# Designing a nanobody against an HPr-family phosphocarrier

The target is an HPr-family phosphocarrier from Desulfovibrionales: MGEVQEKVIRVGNSLGLHARPAGKISQEAQRYAASITVHSCDMEADAKSILDLLSLAAPQGTELTLRAQGPDAGDAITGVSKLFEDMFGEDR

The starting nanobody, numbered sequentially along its chain, is: QVQLVESGGGLVQAGGSLRLSCAASGYIYRVYMMGWFRQAPGKEREGVAAMLGEDGLPLYADSVKGRFTISRDKGKNTVYLQMDSLKPEDTATYYCAAETEDYDGEEKFHWGQGTQVTVSS

Predicted complex (target, then binder):
Amino acid sequence: MGEVQEKVIRVGNSLGLHARPAGKISQEAQRYAASITVHSCDMEADAKSILDLLSLAAPQGTELTLRAQGPDAGDAITGVSKLFEDMFGEDR
Amino acid sequence: QVQLVESGGGLVQAGGSLRLSCAASGYIYRVYMMGWFRQAPGKEREGVAAMLGEDGLPLYADSVKGRFTISRDKGKNTVYLQMDSLKPEDTATYYCAAETEDYDGEEKFHWGQGTQVTVSS
Repeated sequence: MGEVQEKVIRVGNSLGLHARPAGKISQEAQRYAASITVHSCDMEADAKSILDLLSLAAPQGTELTLRAQGPDAGDAITGVSKLFEDMFGEDR
Repeated sequence: QVQLVESGGGLVQAGGSLRLSCAASGYIYRVYMMGWFRQAPGKEREGVAAMLGEDGLPLYADSVKGRFTISRDKGKNTVYLQMDSLKPEDTATYYCAAETEDYDGEEKFHWGQGTQVTVSS
């Protein structure tokens, strides 16, 4: 059952989606079988690809849509969105 | 104050080669990432290649794998992009990017001014 799930997330950390957050997102996303994409207006990035994530150049305050499709899409949404909620472990 | 200076761009015929370089200078304690991004007119910026961390496993976009090689000069905060078998589709402004930590522990992400690569058919 390959259901699509989506969740709106926001870049809360001051440095935005730089190399450290991109690495954490990719590492977490790769734990799931689901396809996982991050959407910003007309742009999209494969959440499993660090280069794709960096290409978004998403600064603090950017709203993104996290989309997952596959057998573990719900767990993927939960796991990846938690990183955004925790600001990737950054104090600001 | 950190500056990234790209060089090596130019006009080349399809099938040709270019070598880009980017030197980071300024108030730098450590460099966490250096890489290359590109943007063609009317298109979104895309990642081309990057080296992350000190051990620097290279990452490449699928569109350039086997044709482009990223390398880093240890100790000089300089990254290179060897571009072989160039295609008209590679035409873009190429930007160097770096993530640095300064001596005060402050982390910053930097972009260069860009260097133009034009590949004619």

All structures and outcomes here are computational predictions rather than measurements, with binding effects judged in silico by a model's score for the interface.

## 1. Position 52

In the nanobody's CDR2, Leu52 rests against the target's Ile50. What does the larger ring of Leu52→Tyr do here?

It is expected to help, and this candidate becomes the running best. Tyr52 keeps Ile50, reaches the target's Ala19 and hydrogen bonds to that residue's backbone. The ring probably covers more surface than leucine can.

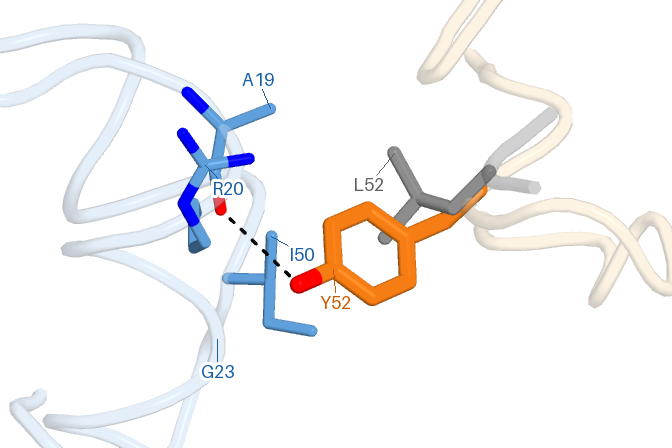
Leu52→Tyr, with the old side chain in gray, the new one in orange and the target's Ala19, Arg20, Gly23 and Ile50 in blue. Throughout, dashed lines are the polar contacts of just the one model drawn; the text follows the consensus of the predictions, so the two can differ.

## 2. Position 29

Tyr29 in CDR1 makes no steady contact with the target. Does adding a positive charge through Tyr29→Arg matter?

The score is about the same, so the running best stands. Arginine finds no lasting partner either, which may explain the indifference.

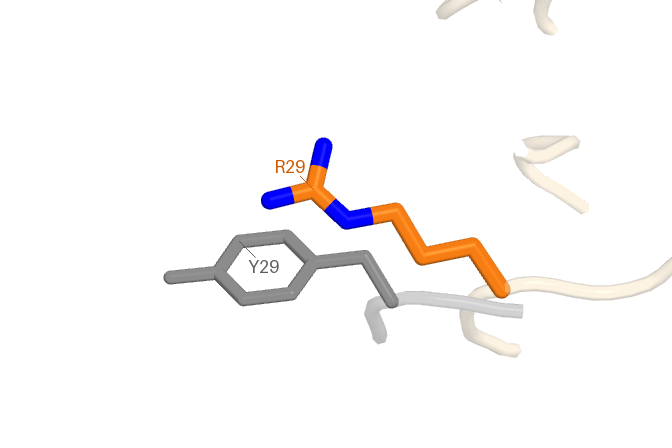
Tyr29→Arg, with no target residue close enough to be drawn.

## 3. Position 33

Met33 in CDR1 only grazes the target's Ala19 and Leu54. How does Met33→Phe fare?

The candidate is superior by the score and is carried forward. Phe33 packs against the target's Ala19, Leu51 and Leu54, and the nanobody's Phe109 now meets Leu54 too. A broad, rigid ring seems to fill this hydrophobic patch better than a flexible chain.

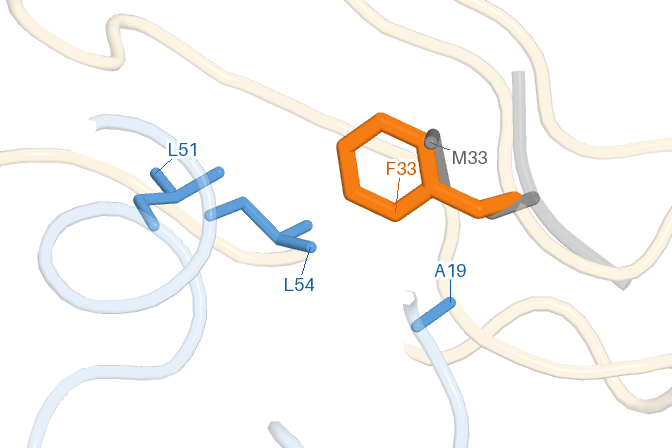
Met33→Phe beside the target's Ala19, Leu51 and Leu54.

## 4. Position 52

Tyr52 now lies against the target's Ala19, Gly23 and Ile50 and bonds to the Ala19 backbone. What follows from Tyr52→Ser, which keeps a hydroxyl without the ring?

The mutation is expected to hurt greatly, and tyrosine stays. Serine makes no steady contact. The nanobody's Phe37 picks up the target's Leu51, but Phe33 loses it, and Leu59 loses both Ile50 and Leu51. The ring's bulk apparently supports its neighbors' packing as well.

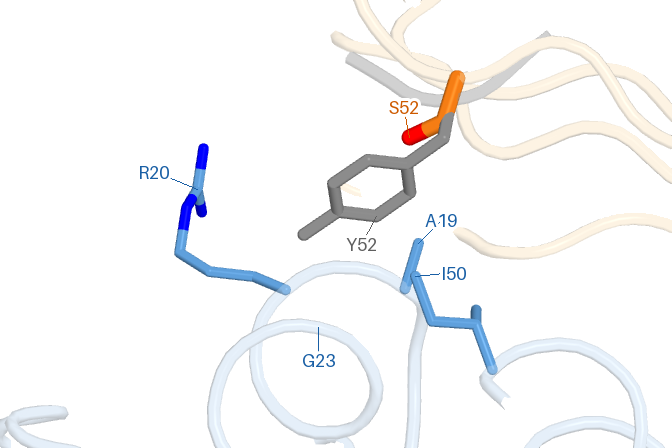
Tyr52→Ser near the target's Ala19, Arg20, Gly23 and Ile50.

## 5. Position 99

Glu99 in CDR3 packs against the target's His18 and Ala19, hydrogen bonding to His18 and the Ala19 backbone. Is Glu99→His a good trade?

By the score it is inferior, so Glu99 remains. Histidine keeps the packing but neither bond, and the nanobody's Phe109 leaves the target's Leu54. A carboxylate is probably the better hydrogen-bond acceptor for this site.

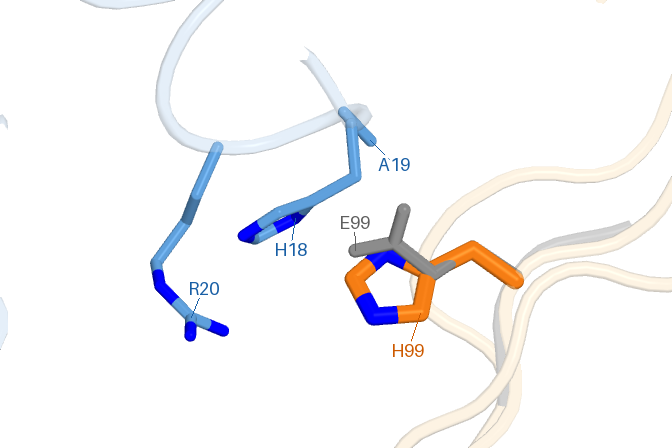
Glu99→His beside the target's His18, Ala19 and Arg20.

## 6. Position 52

Tyr52→Ile puts a branched hydrophobic side chain where the ring spans the target's Ala19, Gly23 and Ile50. How do the two compare?

Isoleucine is far inferior by the score and is dropped. It touches only Ile50 and cannot make the bond to Ala19, while the nanobody's Phe33 and Leu59 both lose the target's Leu51. Hydrophobicity without the ring's reach seems insufficient.

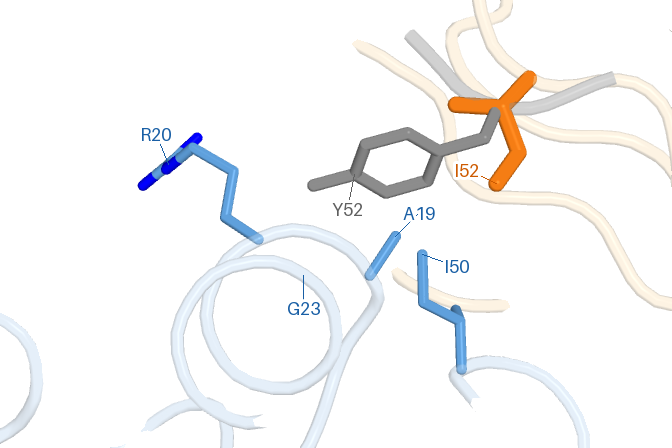
Tyr52→Ile near the target's Ala19, Arg20, Gly23 and Ile50.

## 7. Positions 52 and 109

Tyr52 covers the target's Ala19, Gly23 and Ile50, and Phe109 in CDR3 touches its Leu54. What happens with Tyr52→Met and Phe109→Leu together?

The pair is expected to hurt badly, leaving the running best unchanged. Met52 touches only Ala19, Leu109 has no steady contact, and the nanobody's Phe33 loses the target's Leu51. Thinner packing is the likely cause, though the cost cannot be divided between the mutations.

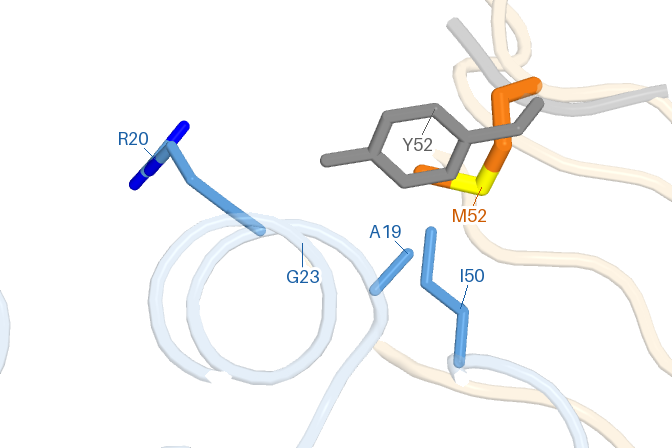
Tyr52→Met near the target's Ala19, Arg20, Gly23 and Ile50.

## 8. Positions 29 and 54

Neither Tyr29 nor the nanobody's Glu54, in CDR2, steadily touches the target. What comes of combining Tyr29→Arg with Glu54→Asp?

This candidate is superior by the score, and both mutations enter the running best. Neither new residue makes steady contact. Elsewhere, Glu99 gains a hydrogen bond to the backbone of the target's Arg20, Glu106 forms a salt bridge with the target's Arg92, and Tyr52 loses its bond to Ala19.

The effect may be an indirect adjustment of the loops. Arg29 alone was neutral in an earlier design, but Asp54 is never tested alone, so neither can take the credit.

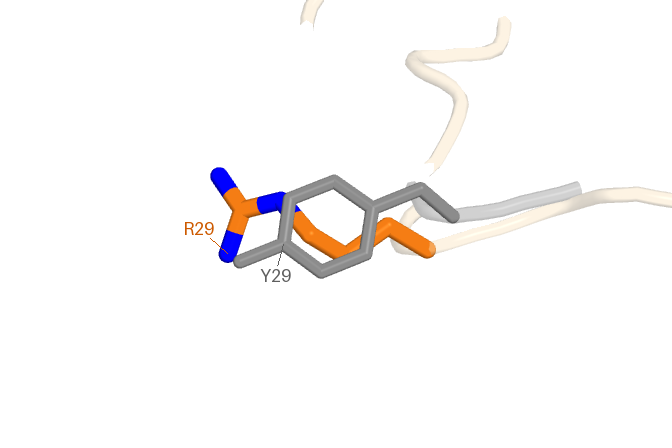
Tyr29→Arg, with no target residue near enough to be shown.

## 9. Positions 30 and 104

Arg30 in CDR1 and Asp104 in CDR3 also lack steady target contacts. Do Arg30→Ser and Asp104→Arg change the prediction?

Together they are expected to help, and both are kept. Neither new side chain settles on the target, and the salt bridge from Glu106 to the target's Arg92 disappears. The contacts do not explain this gain.

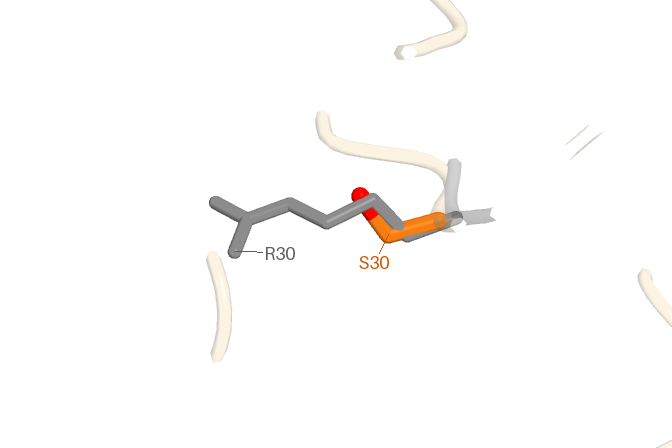
Arg30→Ser, with no target residue within drawing range.

## 10. Position 52

In the running best, Tyr52 packs against the target's Gly23 and Ile50. How does the site respond to the negative charge of Tyr52→Glu?

The candidate is much inferior by the score, so tyrosine is retained. Glu52 merely brushes Ile50. The nanobody's Phe33, Phe37 and Phe109 find new contacts, but Phe33 loses the target's Leu51, and Leu59 loses Ile50 and Leu51. As with serine and isoleucine, the missing ring probably matters, and charge suits this nonpolar surface poorly.

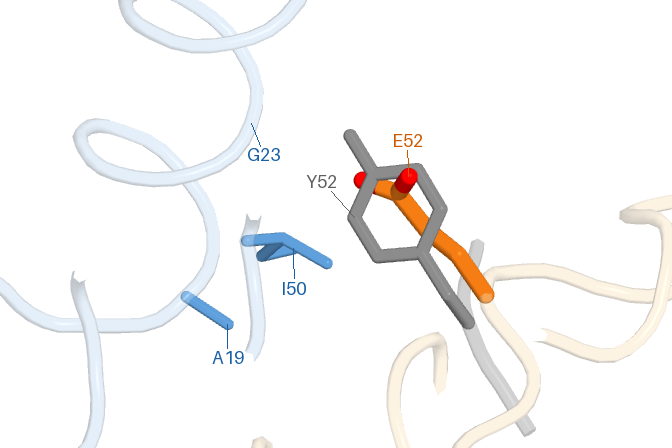
Tyr52→Glu near the target's Ala19, Gly23 and Ile50.

## 11. Position 33

Phe33 touches the target's Ala19, Leu51 and Leu54. With the other mutations in place, what does reverting it through Phe33→Met do?

Reversion is expected to hurt a great deal, and Phe33 stays. Methionine only skims Leu54. In the framework, Phe37 loses its contact with the target's Ser55, and Arg45 loses its bond to that residue's backbone. The ring may therefore help seat the framework too.

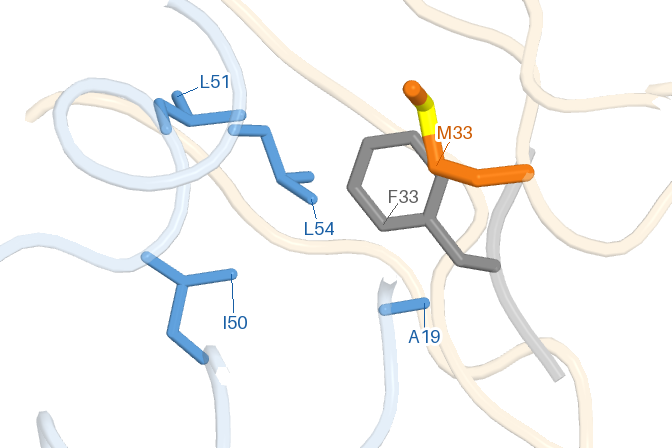
Phe33→Met beside the target's Ala19, Ile50, Leu51 and Leu54.

## 12. Position 109

Phe109 lies against the target's Leu54. What does Phe109→Leu do on its own?

It proves inferior by the score and is not kept. Leu109 touches the target's His18 instead. The nanobody's Phe33 shifts from the target's Leu51 to Ile50, Phe37 shifts from Ser55 to Leu51, and Arg45 loses its bond to Ser55. The smaller side chain seems to let the interface slide.

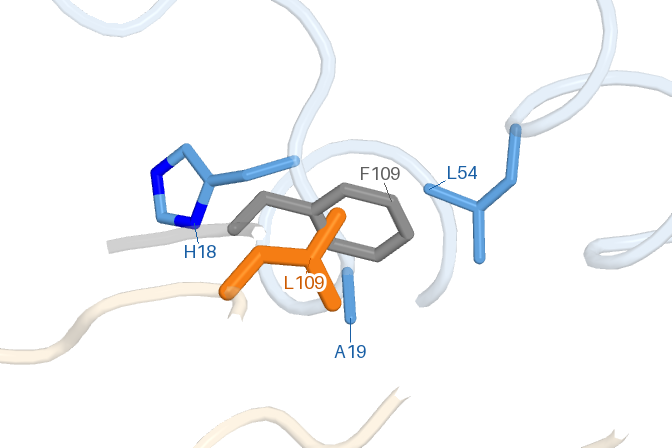
Phe109→Leu near the target's His18, Ala19 and Leu54.

## 13. Position 99

Glu99 now hydrogen bonds to the target's His18 and to the backbone of Ala19 and Arg20. How does the shorter, neutral side chain of Glu99→Thr perform?

It is expected to hurt severely, so glutamate remains. Threonine makes none of these bonds and hardly reaches His18 or Ala19, while Phe109 loses the target's Leu54. Histidine at least kept the packing, which suggests that both reach and hydrogen bonding count.

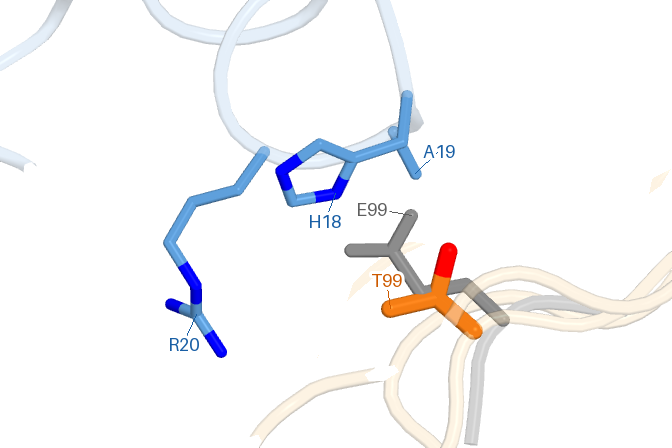
Glu99→Thr near the target's His18, Ala19 and Arg20.

## 14. Positions 32 and 99

Tyr32 in CDR1 packs against the target's Ala19 and Arg20, while Glu99 hydrogen bonds to the backbone of both and to His18. What results from Tyr32→Val with Glu99→Asp?

The score rates the pair far inferior, and both are discarded. Val32 keeps only Arg20. Asp99 still bonds to His18 and Ala19 but loses the Arg20 bond and its packing on His18. The nanobody's Glu107 gains a bond to His18, and Tyr52 trades the target's Gly23 for Ala19. Shortening either side chain could be responsible.

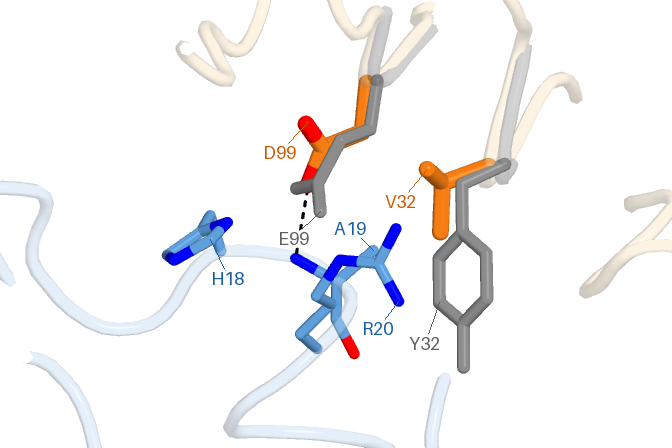
Tyr32→Val and Glu99→Asp beside the target's His18, Ala19 and Arg20.

## 15. Positions 32 and 99

Tyr32 and Glu99 between them hold the target's His18, Ala19 and Arg20. What if Tyr32→Glu and Glu99→His move the acid from one position to the other?

The combination is expected to hurt heavily and is set aside. The model cannot place this nanobody with confidence, so its contacts are unknown. His99 was already unfavorable in an earlier design, but the share due to Glu32 is unclear.

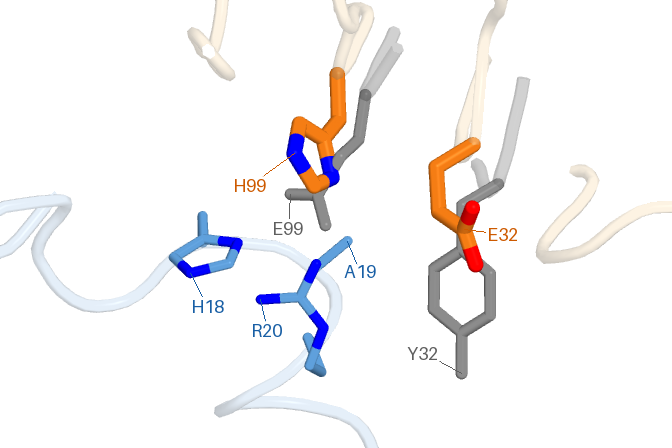
Tyr32→Glu and Glu99→His near the target's His18, Ala19 and Arg20.

## 16. Positions 33 and 109

Phe33 and Phe109 both touch the target's Leu54, and Phe33 also meets Ala19 and Leu51. How do Phe33→Leu and Phe109→Gln fare together?

They are markedly inferior by the score, so both rings stay. Leu33 keeps only Ala19, and Gln109 just grazes the target's His18. Tyr52 gains Ala19 and Glu107 bonds to His18, but Phe37 and Arg45 lose the target's Ser55, and Glu99 loses its Arg20 bond. Taking both rings off Leu54 probably weakens the hydrophobic center.

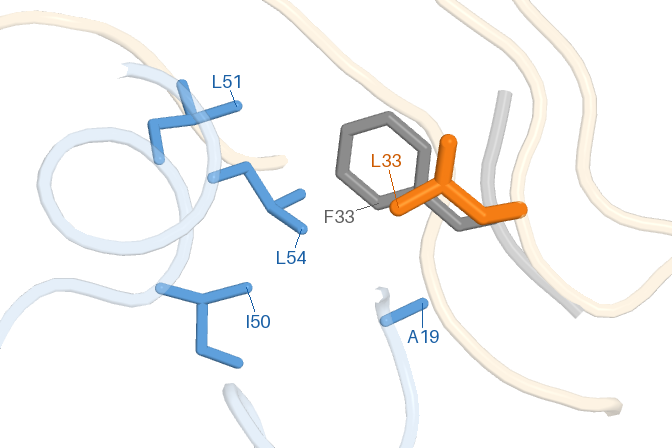
Phe33→Leu beside the target's Ala19, Ile50, Leu51 and Leu54.

## 17. Positions 33 and 59

Leu59 in CDR2 rests on the target's Ile50 and Leu51, while Phe33 covers Ala19, Leu51 and Leu54. What is the effect of Phe33→Val with Leu59→Val?

This pair is expected to hurt sharply, and the running best holds. The model finds no reliable binding arrangement. The valines may be too short to cover the patch, but neither can be singled out.

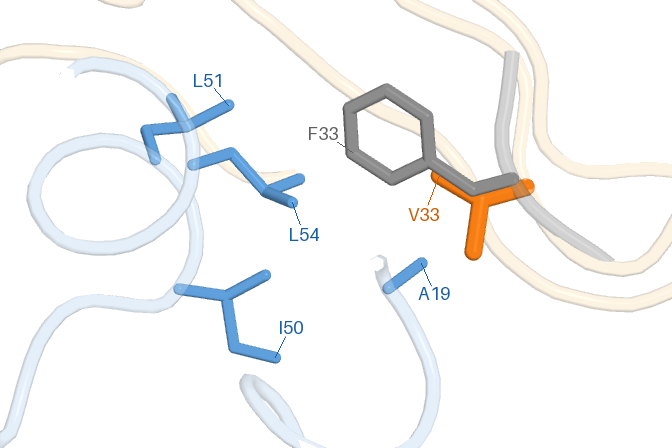
Phe33→Val, laid onto the earlier design's pose, with the target's Ala19, Ile50, Leu51 and Leu54.

## 18. Positions 32 and 33

Tyr32 touches the target's Ala19 and Arg20, and Phe33 its Ala19, Leu51 and Leu54. Does it matter if Tyr32→Phe and Phe33→Tyr shift a hydroxyl between the rings?

The swap is far inferior by the score and is not adopted. Both rings keep their partners, and only Arg45's bond to the target's Ser55 backbone disappears, which hardly explains so large a drop. A hydroxyl among the target's leucines might be costly, but the one removed from position 32 could also matter.

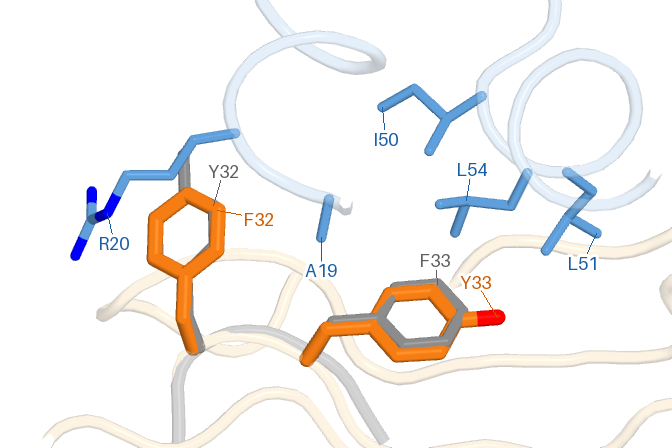
Tyr32→Phe and Phe33→Tyr beside the target's Ala19, Arg20, Ile50, Leu51 and Leu54.

## The overall best design

Candidate 9 is the overall best, far superior to the start by the score and with a confidently predicted interface. It carries Tyr29→Arg, Arg30→Ser, Met33→Phe, Leu52→Tyr, Glu54→Asp and Asp104→Arg.

Its sequence is: QVQLVESGGGLVQAGGSLRLSCAASGYIRSVYFMGWFRQAPGKEREGVAAMYGDDGLPLYADSVKGRFTISRDKGKNTVYLQMDSLKPEDTATYYCAAETEDYRGEEKFHWGQGTQVTVSS

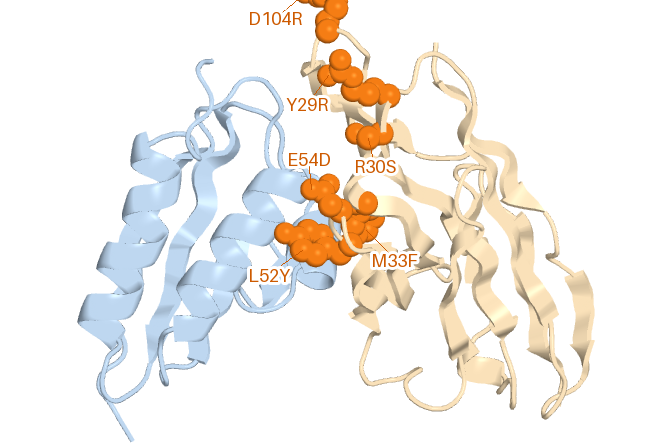
The whole final complex, with the target in pale blue, the nanobody in pale orange and the side chains that differ from the start as orange spheres.

## What this target wants from a binder

The predictions favor aromatic rings over the target's helical patch of Ala19, Gly23, Ile50, Leu51 and Leu54. On the nanobody, that means Phe33 at the center, Tyr52 over Gly23 and Ile50, and Phe109 against Leu54. They also favor Glu99, whose carboxylate reaches the target's His18 and the backbone of Ala19 and Arg20.

The nanobody's Tyr32 and Leu59 add packing, though neither is changed alone. Other contacts go untested: Glu107 forms a salt bridge with the target's Arg20 while sitting near the like-charged Glu90, and the framework's Phe37, Glu44, Arg45 and Gly47 engage the target's Met43, Leu54 and Ser55. The paired mutations at nanobody positions 29 and 54, and at 30 and 104, are favored without steady contacts of their own, so they offer no clear chemical rule.

The predictions argue against replacing the rings at 33, 52 or 109 with smaller or nonaromatic side chains, giving up the long acid at 99, or exchanging the rings at 32 and 33.